Mutating an antibody Fv against a RelE/StbE toxin

The target was a type II toxin-antitoxin system mRNA interferase toxin of the RelE/StbE family, from Hyphomicrobiales.

Target sequence: MPTRTRTAVYPCATSGKSSALNISFTADALADLENIHGFISEHDRQSAQNTIARILQSIAMLEQFPLIGRPGRVRSTRELTIPGLPYFAVYRIASETEVDVIGVLHTRMIYPRQDH

Starting Fv, with heavy (HC) and light (LC) chains each numbered sequentially: VH: DVQLQESGPSLVKPSQTLSLTCSVTGDSVANRSLSWIRKFPGNRLEYMGYVNTDGNPTYNPSLKSRISITRDTSKNQYYLDLNSVTTEDTATYYCANRNLSYWGQGTLVTVSA VL: DIVLTQSPATLSVTPGNSVSLSCRASQSVLGFLHWYQQKSHESPRLLIKAATMLVSGIPSRFSGSGSGTDFTLSINSVETEDFGMYFCQQSYTEPFTFGGGTKLEIK

A model of the two together, with the target as the first chain:
């Protein structure tokens, strides 16, 4: 029973193309998005909505173009810069049909994340 | 283009197993995750579960003891089995891709004595 | 389970006028909220994904907004082919859930 794997998916706009990948978000990636939304919402709810929408819109490109991000700082990951925002998405191509978004980080944050 | 078509009986008696097939054209089932959804009288939609590209299913907990979602890659088909049905299982049943961006036409299944 | 509450249940409109349909989630779904249209005797059709992204092939008179718990589908200048049921659906956490629907009908 998958009770803690939060699965957020983007339906492909051109459904039926065999090359389109499913995009899933890990719990860490969802927590990152929640933190971004919460931080911005303290000052401007409309800006928080717009920021989340732009992040998700950029990530949706991975459905058809999974290699558009650069090779990531962590092995077997890739990084997608979110245009016009100080964020990047960290993702992994998990299979021929699956992309996992594992983080959404501010460009000024220390990455990879360290255990102390 | 990918097309999905549900098939199976339109009438099932209480306590029996409801068995439906989703036939896929225009793509291989080995490359797809597929979902089953049902729409009750009164327009309530329920996500039933899916089977991913490796054949492993995930089910809505409300159905977990009664539902089985499987596939046969050689026939390019997915299957829904719902055990021990009651009149409350009367609904239009749809198959769709995992992300619900395209759906089959649906098939009405009535559970009646 | 996340409950999605759609309002109004029925919305009567004269073609050419604009409408907005509401979907409210019982807890935040961030932007993982999608909109579907279902006409009589048809299967649901995806209109808007991730709250705001118009699906290819859907007329530009459709738009979506919102994040978190409050979402809106807007139809600018309703056409006769737009009448039918509209559902929101969340894909933030399993099980995925749907709203109860809004019926858009001719006034």

All structures and changes in binding came from computation, and none was measured.

Step 1 introduced HC Y102R into the starting template and left predicted binding about the same. In CDR-H3, Tyr102 had rested against target Ser15 and Gly16, whereas arginine only grazed Gly16. HC Asn99 gained a hydrogen bond to the target's Cys12 backbone, which may have offset the lost packing. The template was kept.

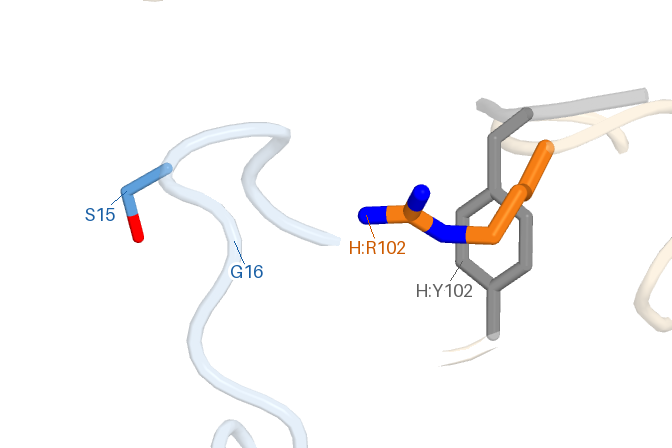
HC Y102R beside target Ser15 and Gly16, with the old side chain gray, the new one orange and target residues blue. In every panel, a dashed line is a polar contact in that particular model; the text follows the consensus of the predictions, so the two can differ.

Step 2, HC N31G in CDR-H1, was predicted to be harmless. Asn31 had only brushed target Glu96 and Thr97, so its side chain probably contributed little. Glycine hydrogen-bonded to Thr97 through its backbone, but this brought no advantage and the mutation was not retained.

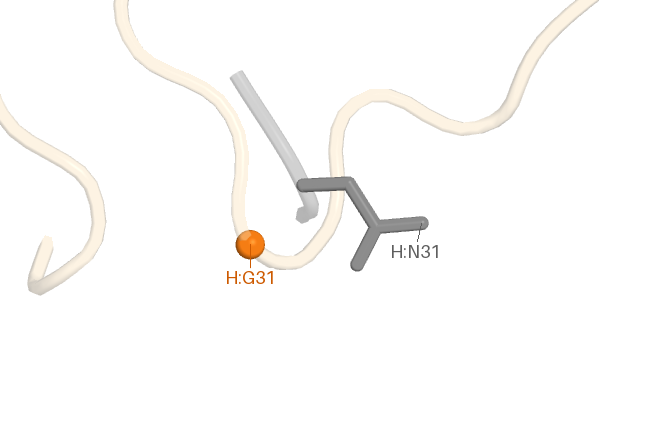
HC N31G, with the old binder superimposed on the new pose and no target residue near enough to draw.

In step 3, HC Y102D tied with the template, which stayed. Aspartate replaced the ring's packing with hydrogen bonds to target Ser15 and the Gly16 backbone. These small target residues seemed equally suited to a polar or an aromatic neighbor.

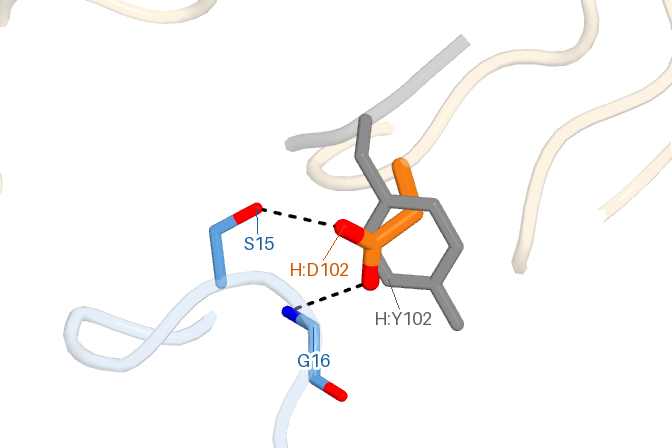
HC Y102D with target Ser15 and Gly16.

For step 4, HC N99S + S101A, the predicted effect was neutral. In CDR-H3, Asn99 had lain along target Val9, Tyr10 and Pro11, hydrogen-bonding to Asn22 and the Tyr10 backbone. The shorter serine kept Pro11 and bonded to the Cys12 backbone instead, while Ala101 gave up Ser101's contacts with target Pro11 and Cys12. The contacts did not explain why these losses cost so little. Neither mutation was kept.

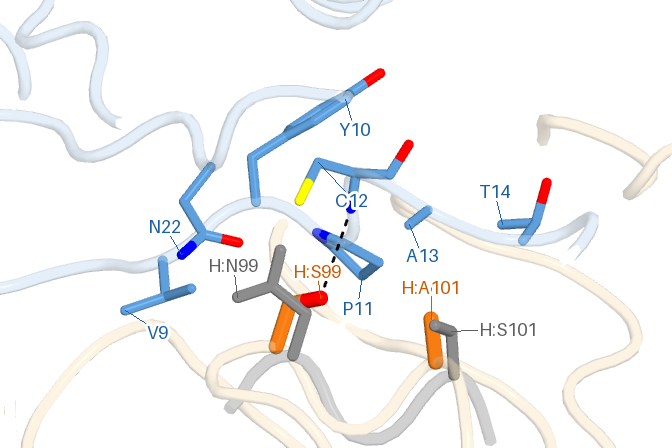
HC N99S + S101A with target Val9 through Thr14 and Asn22.

Step 5 tried HC S101V, and the calculation showed no preference. Valine met the same target residues as serine, Pro11 and Cys12, while LC Leu46 lost contact with Pro11. A more hydrophobic side chain apparently added nothing overall, and the template stood.

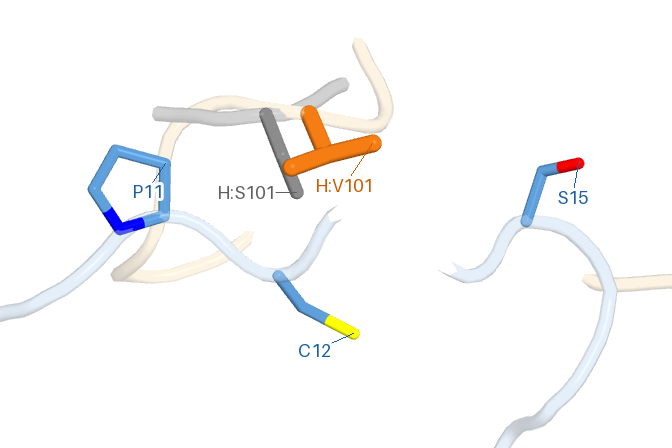
HC S101V near target Pro11, Cys12 and Ser15.

Step 6, HC R32Y + S101Y, was equivalent by the score and was set aside. Tyr101 spread over target Cys12, Ala13 and Ser15 but left Pro11, while Tyr32 in CDR-H1 lost the arginine's contact with target Ser18. The mutations may have cancelled, or each may have mattered little.

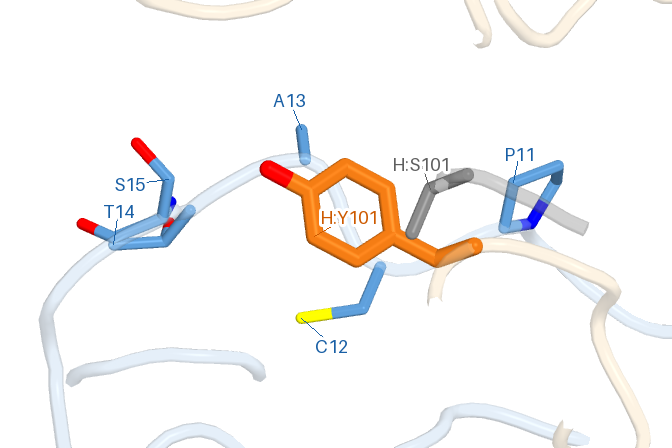
HC S101Y along target Pro11 through Ser15.

In step 7, LC F32K was predicted to weaken binding greatly and was rejected. Phe32 in CDR-L1 had sat among target Ala8, Tyr10, Phe25, Leu30 and Leu33. With lysine, the complex could not be modelled reliably. A likely cause was the cost of putting a charge into this hydrophobic pocket while removing the ring that filled it.

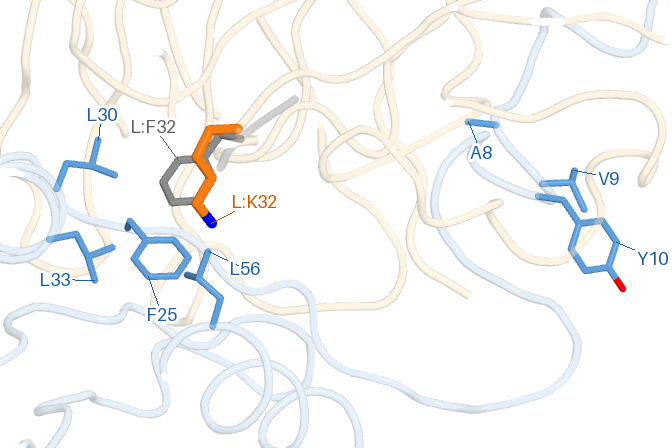
LC F32K with target Ala8, Tyr10, Phe25, Leu30 and Leu33.

Step 8, LC F32Y, was strongly disfavored by the calculation. Tyrosine still reached target Phe25, Leu30 and Leu33 but lost Ala8 and Tyr10, and both HC Ser101 and LC Leu46 came away from target Pro11. The pocket apparently accommodated even an added hydroxyl poorly, so phenylalanine stayed.

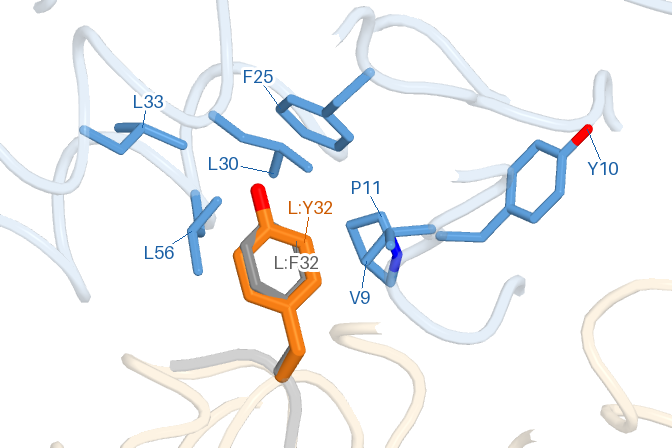
LC F32Y with target Tyr10, Pro11, Phe25, Leu30 and Leu33.

Step 9 made HC N97K in CDR-H3, with no appreciable predicted effect. Asn97 had no consistent target partner. The longer lysine reached the backbone of target Lys17 with a hydrogen bond, but HC Asn99 lost packing against target Val9 and Tyr10, perhaps an even trade. The template was unchanged.

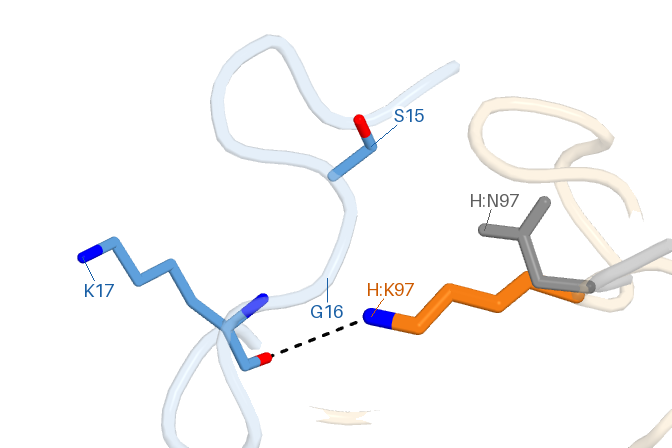
HC N97K near target Ser15, Gly16 and Lys17.

Step 10, LC S56G in CDR-L2, was neither favored nor disfavored and was not adopted. Serine had skimmed target Ala13 and Thr14, and glycine made no lasting contact, consistent with a peripheral position.

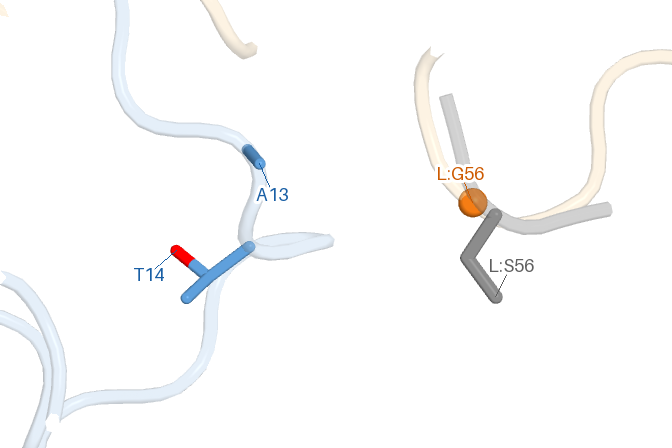
LC S56G beside target Ala13 and Thr14.

For step 11, LC L30H, the predicted effect was strongly negative. This CDR-L1 leucine had leaned on Leu33 and Glu34 of a target helix, and the histidine variant yielded no trustworthy placement. A polar ring was probably a poor substitute for an aliphatic side chain next to target Leu33. The mutation was dropped.

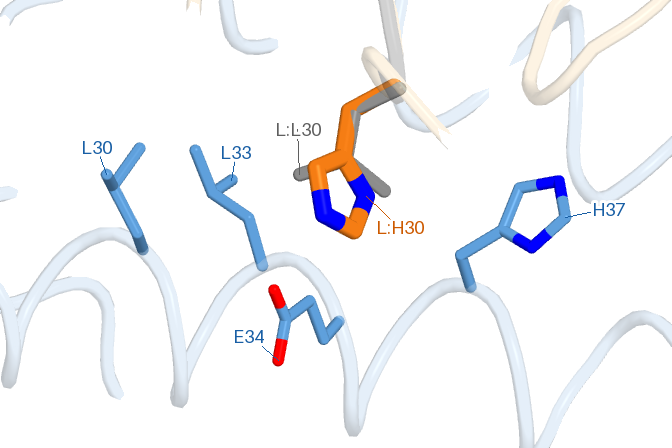
LC L30H superimposed on the template's pose, with target Leu30, Leu33, Glu34 and His37.

Step 12, HC T58A in CDR-H2, left predicted binding essentially unchanged. Neither side chain engaged the target steadily. Some LC contacts shifted around target Tyr10 and Pro11, with no evident link to the mutation, and the template remained.

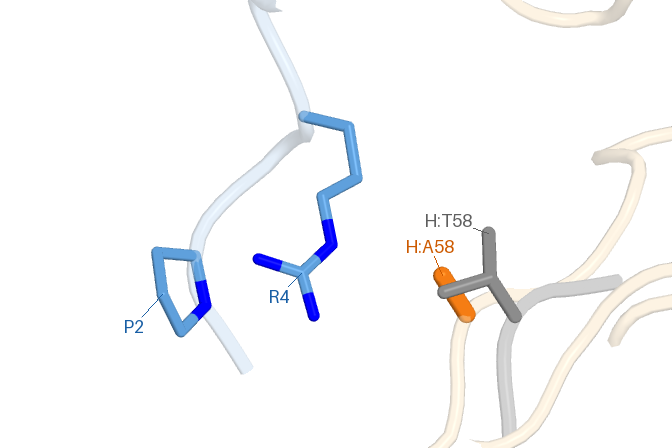
HC T58A with target Pro2 and Arg4.

Step 13 combined HC N31R + LC L30I and was predicted to strengthen binding. Where HC Asn31 had hardly reached the target, arginine formed a salt bridge with Glu96 and used its backbone to hydrogen-bond to Thr97. LC Ile30 kept the leucine's contacts with target Leu33 and Glu34 and added Ile52, while LC Ala50 and Met53 gained target Leu56. Both charge pairing and fuller hydrophobic packing could have helped, but neither mutation was tested alone. This variant became the template.

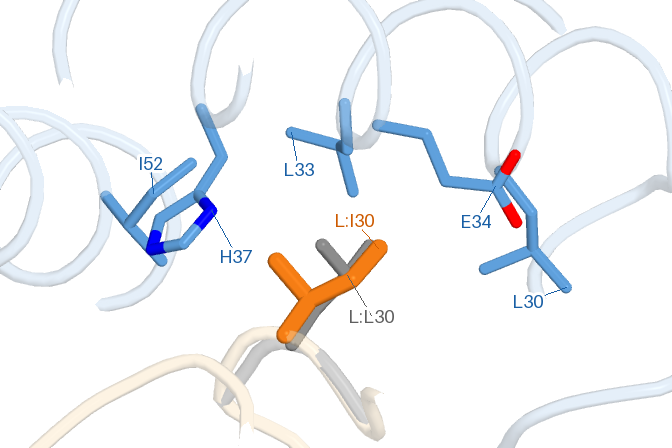
LC L30I with target Leu30, Leu33, Glu34, His37 and Ile52.

Step 14, LC I30A + Y92Q, was far inferior to the new template by the score and was discarded. Alanine lost target Leu33 and Ile52 and scarcely met Glu34. In CDR-L3, Gln92 still touched target Leu30 but lacked the tyrosine's packing and hydrogen bond with Glu34. HC contacts with target Gly16 and Ser18 also thinned. Lost hydrophobic coverage was a plausible cause, though the mutations were not separated.

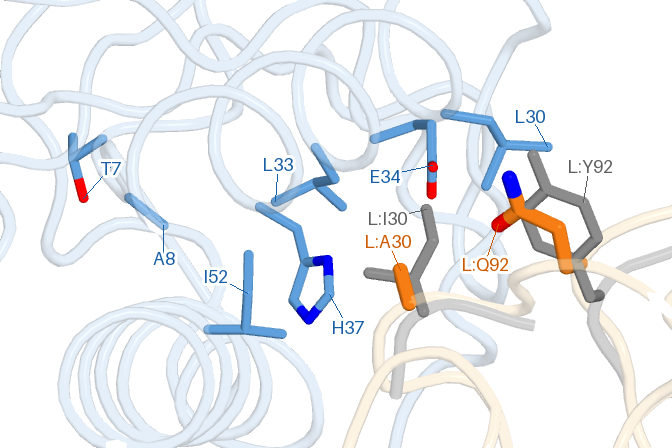
LC I30A + Y92Q with target Leu30, Leu33, Glu34 and Ile52.

In step 15, HC Y102S + LC F32W was predicted to be very harmful, and the template was retained. HC Ser102 kept only faint contact with target Ser15 and Gly16. LC Trp32 occupied the pocket but lost target Tyr10, and LC Ala50 parted from target Leu56. Given the earlier tolerance at HC 102, the larger ring was the likelier cause, although this pair could not prove it.

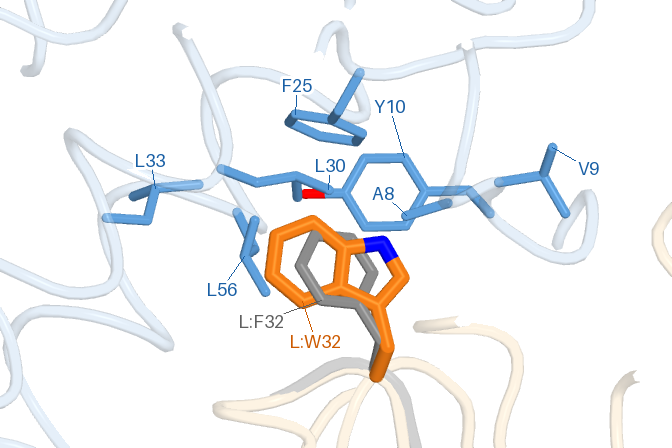
LC F32W among target Ala8, Tyr10, Phe25, Leu30, Leu33 and Leu56.

Step 16, LC F32V, had a large negative predicted effect. Valine lost the phenylalanine's whole set of pocket contacts, which by then included target Leu56, and merely grazed Val9. Hydrophobicity without the ring's reach and shape seemed insufficient. The template stayed.

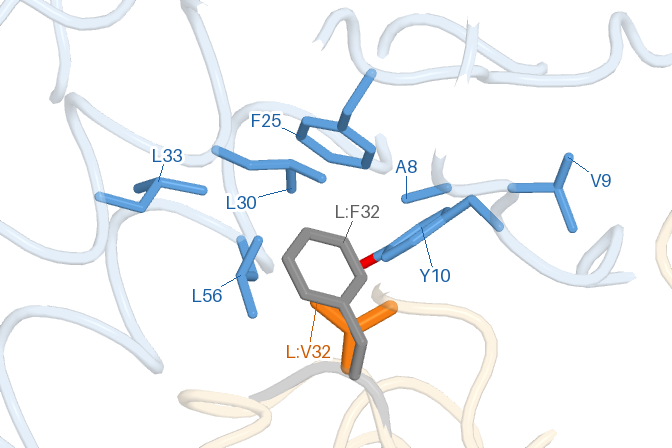
LC F32V among target Val9, Tyr10, Phe25, Leu30, Leu33 and Leu56.

Step 17, LC Y92K, was favored by the calculation and entered the template. Tyrosine had packed against target Leu30 and Glu34 and hydrogen-bonded to the latter, whereas lysine only lightly met Thr7, Ala8 and Leu30. The contacts did not explain the gain. Attraction to nearby target Glu34 was possible, but no salt bridge appeared.

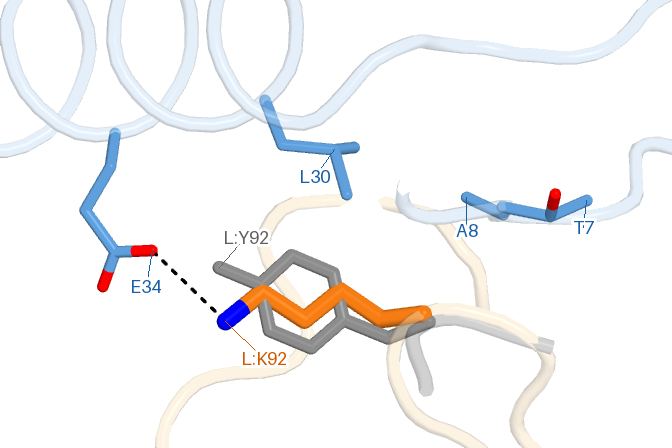
LC Y92K with target Thr7, Ala8, Leu30 and Glu34.

The best design carried HC N31R + LC L30I + LC Y92K. It was far superior to the start by the score, and its interface was predicted with confidence.

Final sequence: VH: DVQLQESGPSLVKPSQTLSLTCSVTGDSVARRSLSWIRKFPGNRLEYMGYVNTDGNPTYNPSLKSRISITRDTSKNQYYLDLNSVTTEDTATYYCANRNLSYWGQGTLVTVSA VL: DIVLTQSPATLSVTPGNSVSLSCRASQSVIGFLHWYQQKSHESPRLLIKAATMLVSGIPSRFSGSGSGTDFTLSINSVETEDFGMYFCQQSKTEPFTFGGGTKLEIK

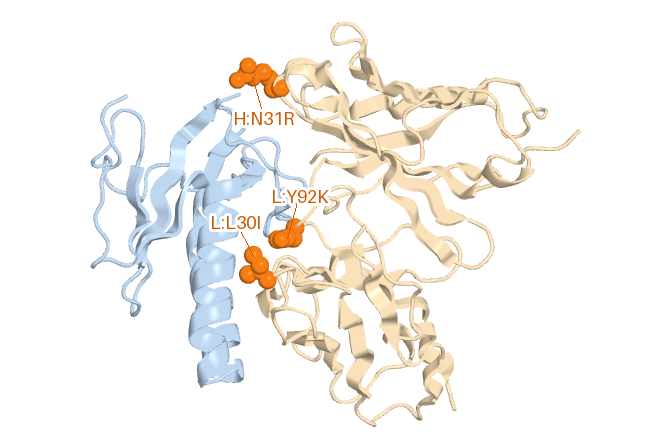
The whole final complex, with the target pale blue, the binder pale orange and the mutated side chains as orange spheres.

Above all, the predictions favored a close hydrophobic fit from CDR-L1. LC 32 called for phenylalanine in the pocket formed by target Ala8, Tyr10, Phe25, Leu30, Leu33 and Leu56. LC 30 suited leucine or isoleucine against target Leu33. The substitutions to avoid were lysine, tyrosine and valine at LC 32 and histidine at LC 30, and probably also tryptophan at LC 32 and alanine at LC 30, each seen only in a pair.

Around that core, the final model placed LC Ala50 and Met53 on target Tyr10 and Leu56, and LC Lys49, LC Ser91 and HC Asn99 in hydrogen bonds with the target backbone from Val9 to Pro11. The calculation preferred lysine to tyrosine at LC 92 and, in company with LC Ile30, favored arginine at HC 31 opposite target Glu96. HC 97, 99, 101 and 102 accepted other side chains, but none of those tried improved predicted binding.